# Side-chain replacements in a minibinder against a TetR family regulator

An arginine on one helix of the target, a TetR family transcriptional regulator, stood out at the modelled binding site. Arginine offers a binder both a positively charged, hydrogen-bonding tip and a long stem to lie against. The binder was a helical minibinder of 84 residues.

Target sequence: MTTPLASGRGRRRKGDGPDLRGVILNAAELLFAGHGFYGVTTRQVAAEAGVDTALIHYYFGTKRDLFDAVFARRAEILNTERLQALAAYEARHHAAMTTRGVMEAFIGPLIERSLTGEAGWKNYFRLVALVNNTPAWGGETMNRFFDPVVHELIATLKRAMPQAELRDLYWGYQFLTGSMMLALSETGRIDQLSGGLCRSTDLEAVRSRLFDYCAAGFEAIVQPRA

Starting binder sequence: GSMTYKELAELLKASADTAKQLEILADYAEDVRQPPAPGYKPSPDEMELSRATKGWTDDDYDALIKELRAEAKRRRAEKKAAAQ

A model of the two together, with the target as the first chain:
Amino acid sequence: MTTPLASGRGRRRKGDGPDLRGVILNAAELLFAGHGFYGVTTRQVAAEAGVDTALIHYYFGTKRDLFDAVFARRAEILNTERLQALAAYEARHHAAMTTRGVMEAFIGPLIERSLTGEAGWKNYFRLVALVNNTPAWGGETMNRFFDPVVHELIATLKRAMPQAELRDLYWGYQFLTGSMMLALSETGRIDQLSGGLCRSTDLEAVRSRLFDYCAAGFEAIVQPRA
Amino acid sequence: GSMTYKELAELLKASADTAKQLEILADYAEDVRQPPAPGYKPSPDEMELSRATKGWTDDDYDALIKELRAEAKRRRAEKKAAAQ
């Protein structure tokens, strides 16, 4: 392998060069979100980022390593925010925790990043939705980057609803993640279906409704069955 | 002419020191399967691989990539077993 070659003027003598790692991650995130893992080559990422492929391999290693780095960058931020939100909510409310409050703590940081963050967050959420629905190449990524925060969500819900069976809480999470990921993908389908009454980009309208919907769903699914 | 996938696989396996290097070579093989976009400047490694694979079918690329990734998997398993 050749030594990576920096591109552009950001590699000047002053040592104040562009964040090439971040530029590559942004390019990869965009392309993976649009085409999936197998639909993207490292050469395509290099072209989008304005670098050569040797630099990608230098910074990240394999295409799989690059793909995982895209997730690690964003997931580390959101997992920290969600774990902190869950812990803060529980510390404030203890036995007075509600399912809706837990939903606000778990879902809220994702919606806030989509609403107020830089545009790459929307690409990331589209990519997460794609990965979640594509177990052939996405299942290991989902496990690696999301299982710890999901387990903490389940543990928090179990403490809020001690009578709930864990089986029902995991099914509730499955349905929650489907609802949440579709909403954050902003697909435009509901816009067309509703004749403009609902807009997939209107995450403020989604926020309150999603919390209520998911809380009611958890409350319903944990009820004893006949 | 170009090499067969078996000849190239043996050459690349012999030249690669690590499983990760084999995976990167498989990534390069995916890259050169298609001609580059106008204006893209291939690296020397990409150009050499393109010459060696001139005239290859998709089946030839698939076979090479499968062999390189299988060898990478074998090397990772051997390293893990030796560390235990």

All structures and binding effects described here were computed, not measured. In the starting model that arginine, Arg43, was surrounded by the binder's Asp31 from helix 2, Pro36 and Tyr40 from the following loop, and Glu46 from helix 3. Helix 2 also ran past target His57 and the stretch from Gly61 to Asp65. A script chose the replacements, and each variant was built on and compared with the best design so far, called the reference.

## E46N

Glu46, in binder helix 3, formed a salt bridge with target Arg43 and a hydrogen bond with target Thr53. Introducing E46N decreased the predicted affinity, and the starting design remained the reference. The variant could not be placed reliably on the target. Asparagine is shorter and uncharged, so loss of the salt bridge was the likely cause.

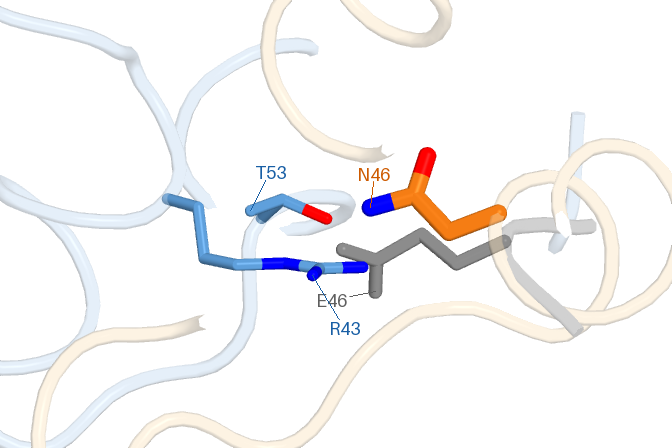
E46N laid onto the earlier design's pose, with the old side chain in gray, the new one in orange, and target Arg43 and Thr53 in blue. Throughout, dashed lines are the polar contacts of just the one model drawn; some don't hold up in repeat predictions, and the text doesn't count them.

## A37P

Ala37, in the binder's loop, had no steady contact with the target. The A37P variant probably bound more strongly, according to the prediction, and became the reference. Pro37 rested against target Arg43 and Ala47, and binder Tyr40 now reached Ala47 too. The proline ring may have both added nonpolar surface and stiffened the loop in a useful shape.

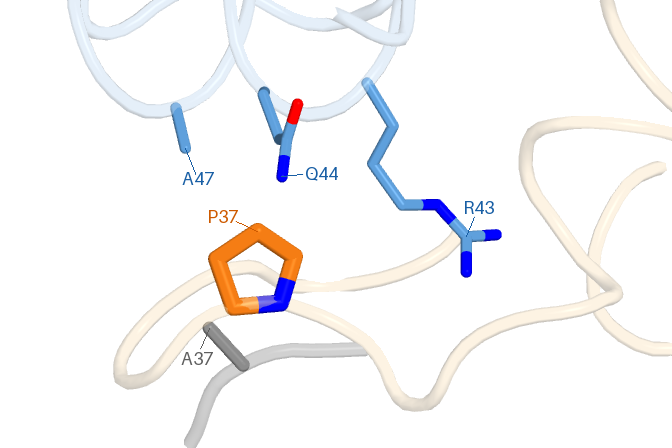
A37P beside target Arg43, Gln44 and Ala47.

## P36W

The neighbouring loop residue, Pro36, lay against target Arg43. The P36W variant was predicted to bind the target far worse and was dropped. No dependable bound arrangement emerged. The bulky indole may not have fitted where the loop passed the arginine.

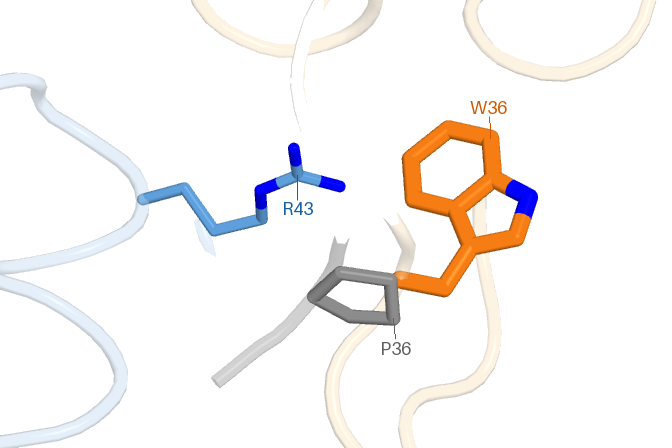
P36W beside target Arg43.

## Y40V

Binder Tyr40 leaned from the loop onto target Arg43 and Ala47. The Y40V variant's modelled grip was far looser than before, so tyrosine stayed. The variant's position on the target was uncertain. A short, branched valine probably could not span the surface that the aromatic ring had covered.

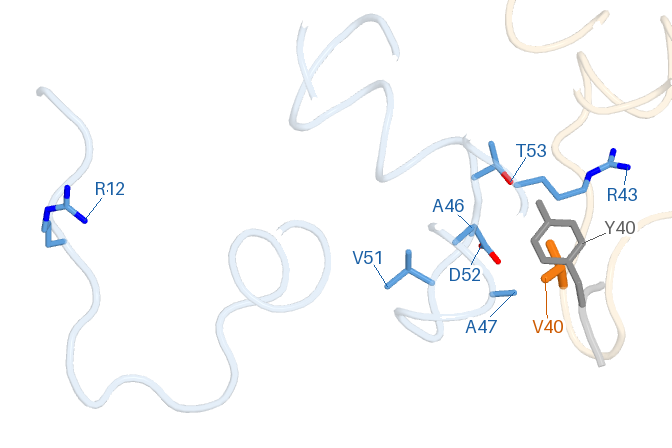
Y40V among target residues including Arg43, Ala46, Ala47 and Thr53.

## D27L

Asp27, in binder helix 2, touched target His57 and Lys63 and hydrogen-bonded to the Lys63 backbone. Introducing D27L sharply decreased the computed affinity, and the replacement was discarded. The model found no convincing complex. Leucine's side chain cannot accept a hydrogen bond, so it may have left that backbone without a partner.

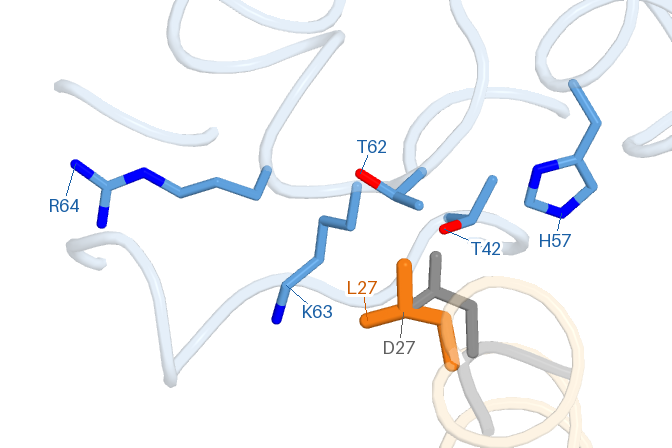
D27L laid onto the earlier design's pose, near target His57, Thr62 and Lys63.

## E46R

In the reference, binder Glu46 still paired with target Arg43. The E46R variant was predicted to bind much less strongly and was not kept. It had no reliable placement. Reversing the charge presumably turned an attraction to the arginine into repulsion.

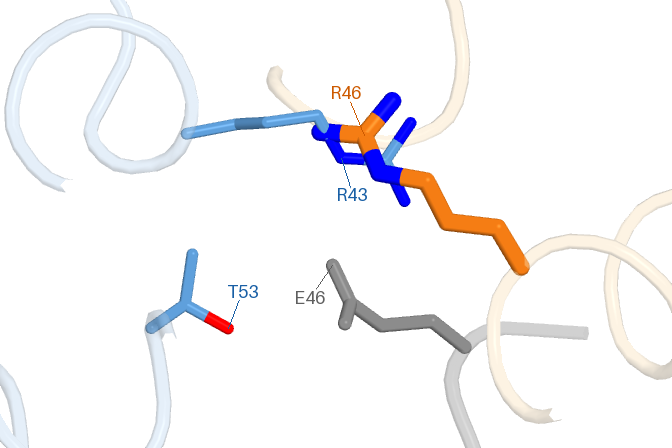
E46R laid onto the earlier design's pose, with target Arg43 and Thr53.

## P42S+D45N

Binder Pro42, in the loop, only grazed target Arg43, while Asp45 in helix 3 had no consistent target partner. The P42S+D45N variant bound about as well in the prediction, and the reference stood. Ser42 likewise brushed Arg43, and Asn45 found no partner. Both positions seemed peripheral enough to accept small polar residues.

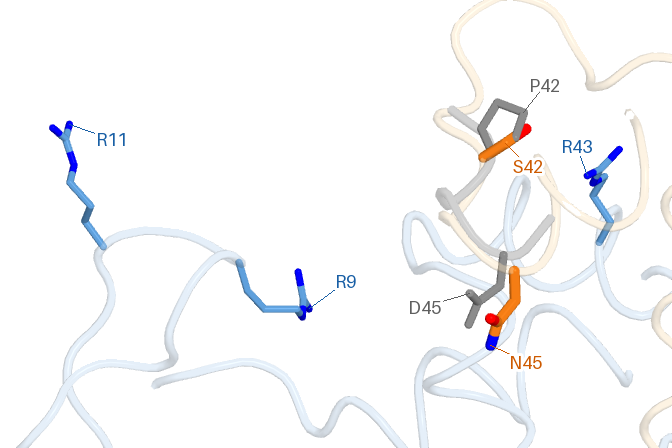
P42S+D45N with target Arg9, Arg11 and Arg43.

## V32I

Val32, in binder helix 2, made only glancing contact with target Arg43. The V32I variant's predicted grip was about as tight as before, and valine was retained. Ile32 was just as marginal, so its extra carbon apparently found little to cover. Binder Asp27 lost its packing against target His57, as did binder Tyr40 against target Ala47, without evident cost.

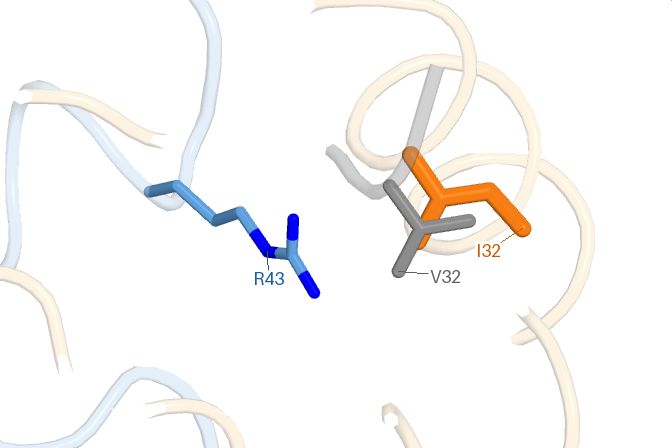
V32I beside target Arg43.

## E46I

This replacement put a nonpolar residue in place of binder Glu46, the salt-bridge partner of target Arg43. Introducing E46I greatly decreased the predicted affinity, so glutamate stayed. The bound arrangement was again uncertain. With amide, basic and hydrophobic side chains all faring worse, the simplest reading was that this position needed a negative charge within reach of the arginine.

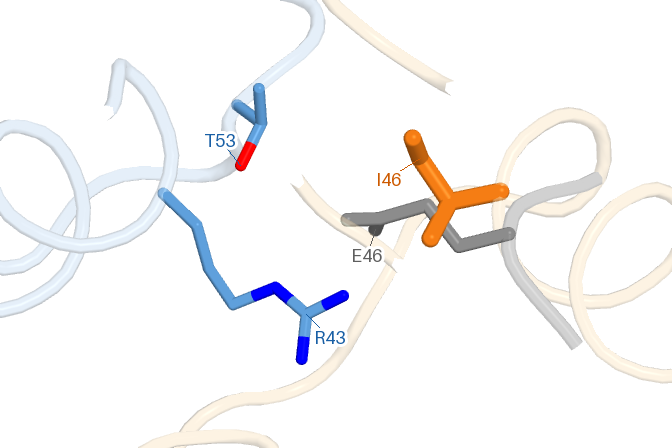
E46I with target Arg43 and Thr53.

## Y28F+Y40W

Binder Tyr28, in helix 2, lay against target His57, and binder Tyr40 covered target Arg43 and Ala47. The Y28F+Y40W variant was computed to bind far less strongly and was set aside. It gave no trustworthy complex. The missing hydroxyl at position 28, the larger ring at position 40, or both could have been responsible.

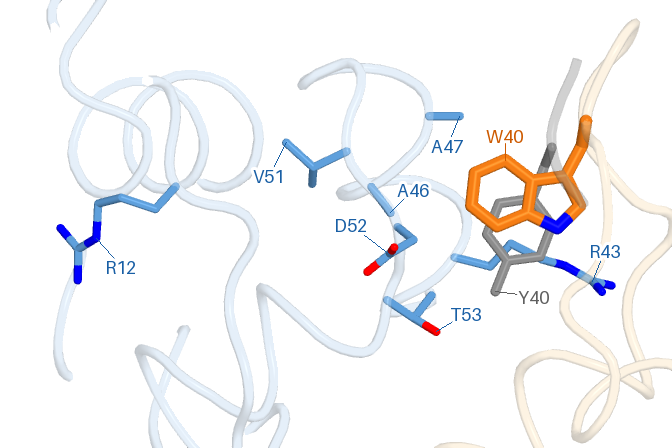
Y40W among target residues including Arg43, Ala46, Ala47 and Thr53.

## E48A

Glu48, in binder helix 3, made no lasting contact with the target. The E48A variant was predicted to bind the target better and became the reference, carrying A37P with it. Ala48 had no steady partner in this model either, so the contacts did not explain the gain. Alanine's strong preference for helices may have helped.

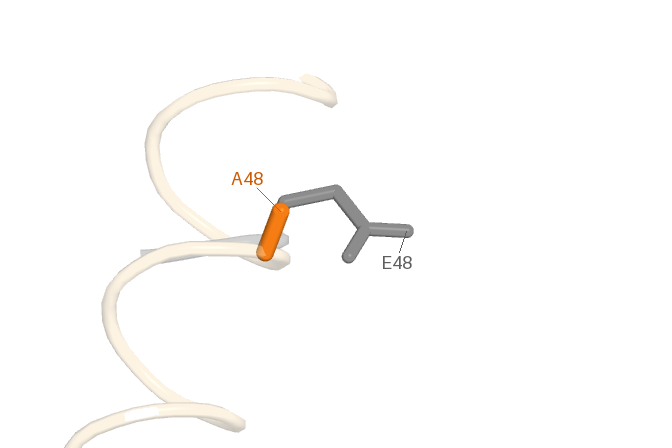
E48A, with no target residue near enough to be drawn.

## P37A

This replacement returned binder Pro37, which rested on target Arg43 and Ala47, to alanine. The P37A variant's computed grip was looser than before, and proline was kept. Ala37 lost those contacts, and binder Tyr28 left target Thr53. Hydrogen bonds appeared between the backbones of binder Asp31 and Gln34 and target Arg43, and between binder Glu46 and target Thr53, but they apparently did not make up for the missing ring.

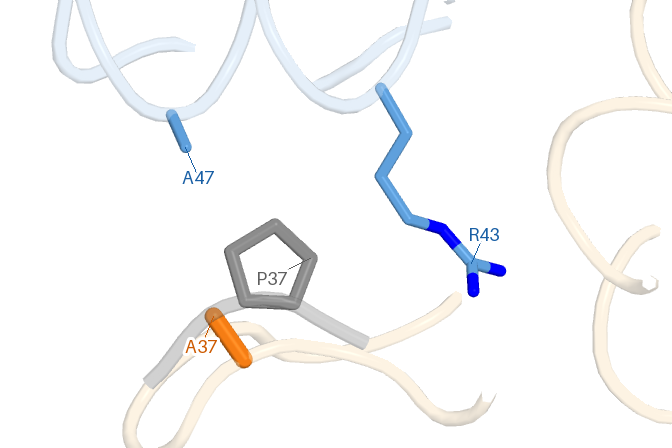
P37A beside target Arg43 and Ala47.

## A26V+P36N

Ala26, in binder helix 2, had no regular target contact, while Pro36 in the loop lay against target Arg43. Introducing A26V+P36N greatly increased the predicted affinity, and both replacements entered the reference.

Asn36 hydrogen-bonded to Arg43, whereas Val26 stayed out of the interface. Elsewhere, binder Asp31, Gln34 and Tyr40 gained packing against target Thr42, Thr41 and Ala46, respectively. A compact amide suits the arginine's polar tip and may have let the loop settle closer, as tryptophan presumably could not. Neither replacement was tested alone, however, so the gain belonged to the pair.

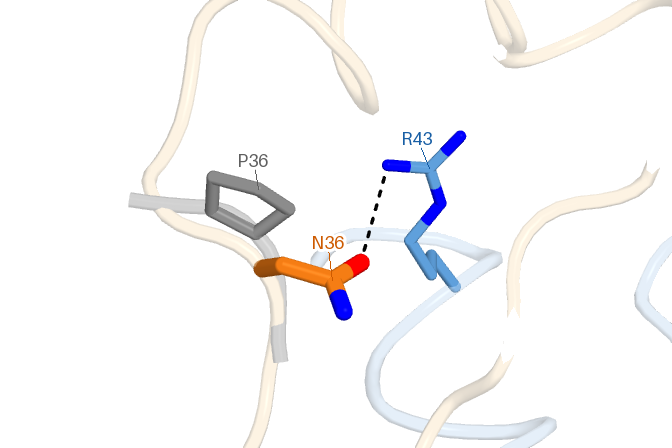
P36N beside target Arg43.

## P37Q

Binder Pro37 now nestled against target Arg43, Gln44 and Ala47. The P37Q variant was expected to bind much less strongly, and proline stayed. Gln37 still touched Gln44 and Ala47 but no longer Arg43. Binder Tyr28, Gln34 and Tyr40 also lost their respective contacts with target Thr53, Thr41 and Ala46. These scattered losses, together with the alanine results, suggested that proline helped position the surrounding interface.

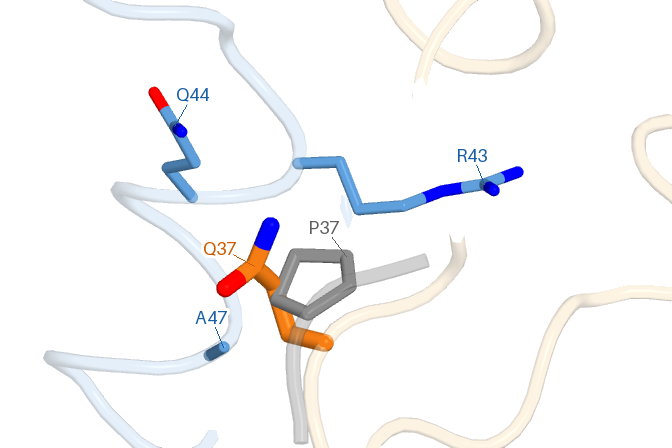
P37Q beside target Arg43, Gln44 and Ala47.

## L25R

Leu25, in binder helix 2, touched Leu5 and Ala6 near the target's N-terminus. The L25R variant was modelled to bind about as well, which left the reference in place. Arg25 held no steady contact, suggesting that leucine's packing there had contributed little.

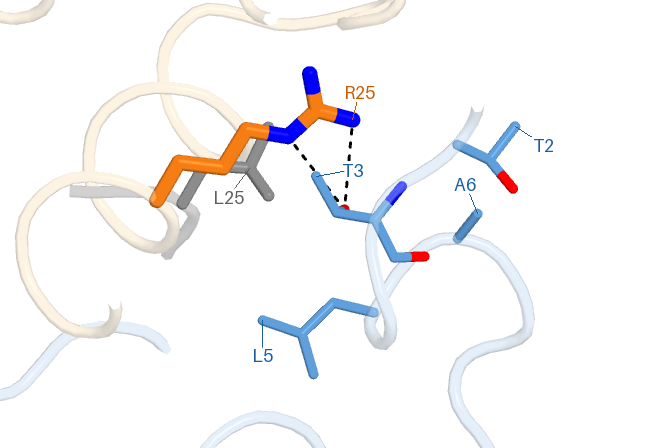
L25R with target Thr2, Thr3, Leu5 and Ala6.

## I24Q

Ile24, in binder helix 2, sat against target His57, Gly61 and Thr62. The I24Q variant's predicted grip was far looser than before, and isoleucine was retained. The variant could not be positioned with confidence. Glycine leaves room for a branched nonpolar side chain to approach closely, and a flexible, polar glutamine was probably a poor fit for that space.

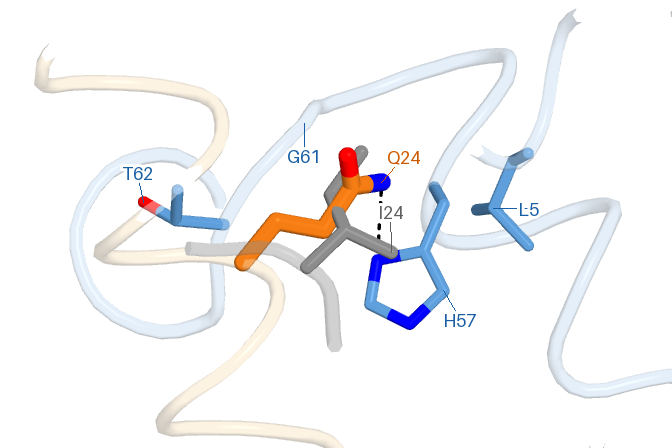
I24Q with target Leu5, His57, Gly61 and Thr62.

## D45Y

By this stage, Asp45 in binder helix 3 touched target Leu5. Introducing D45Y left the predicted affinity essentially unchanged, and it was not adopted. Tyr45 spread over target Met1, Thr3 and Pro4. Binder Gln21 reached target Leu5, binder Tyr28 traded target Thr53 for Pro4, and binder Tyr40 picked up packing on Thr53. Added contact with the target's N-terminus seemed worth little, perhaps because that end was mobile.

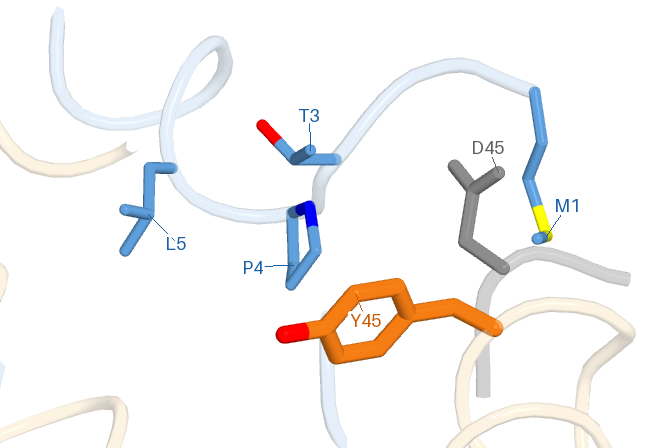
D45Y with target Met1, Thr3, Pro4 and Leu5.

## E30V+D45M

Glu30, in binder helix 2, skimmed target Thr41, and binder Asp45 lay against target Leu5. The E30V+D45M variant was predicted to bind far less strongly and was dropped. Val30 still only skimmed Thr41, Met45 had no steady partner, and binder Gln34 lost its contact with Thr41.

These small shifts hardly explained so large a loss. Valine's weak helix preference, or the removal of negative charge near a basic site, may have mattered, but the two replacements could not be separated.

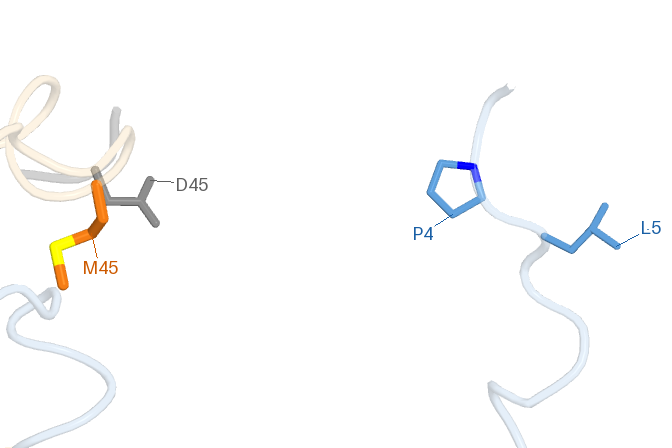
D45M with target Pro4 and Leu5.

## The design with A26V+P36N+A37P+E48A

The best design overall was the A26V+P36N variant, which also carried A37P and E48A. It was predicted to bind far better than the starting design, and its interface was modelled with confidence.

Final binder sequence: GSMTYKELAELLKASADTAKQLEILVDYAEDVRQPNPPGYKPSPDEMALSRATKGWTDDDYDALIKELRAEAKRRRAEKKAAAQ

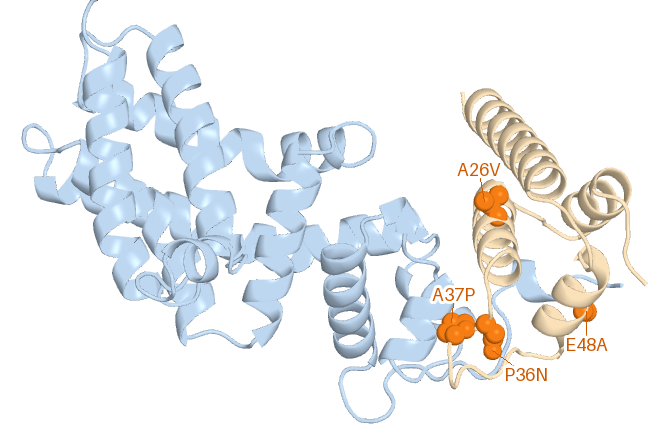
The whole final complex, with the target in pale blue, the binder in pale orange and the side chains of A26V+P36N+A37P+E48A as orange spheres.

## What the predictions favored

The predictions favored a binder that enclosed target Arg43 with both polar groups and rings. On the binder, that meant glutamate at 46 for the salt bridge, proline at 37 against target Arg43, Gln44 and Ala47, and tyrosine at 40, which in the final model covered target Arg43, Ala46 and Ala47 and hydrogen-bonded to Thr53. A hydrogen-bonding asparagine at 36 was favored in combination with valine at 26. Alanine was preferred to glutamate at 48 for unclear reasons, although it touched target Met1 in the final model.

Along binder helix 2, the models favored nonpolar isoleucine at 24 against target His57, Gly61 and Thr62, and aspartate at 27 to bond with the backbone of target Lys63. Binder Asp31 bonded to the backbone of target Thr42 and Arg43, and binder Lys20 paired with target Asp65, but neither was varied. Binder Tyr28, against target His57, was never changed alone.

Replacements at binder positions 25, 32 and 42, and asparagine or tyrosine at 45, made little predicted difference, so extra packing on the target's N-terminus looked unrewarding. The predictions argued against removing the acids at 27 or 46, giving up proline at 37, shrinking the ring at 40, and placing a bulky residue at 36 or a polar one at 24. They also disfavored Y28F+Y40W and E30V+D45M as pairs.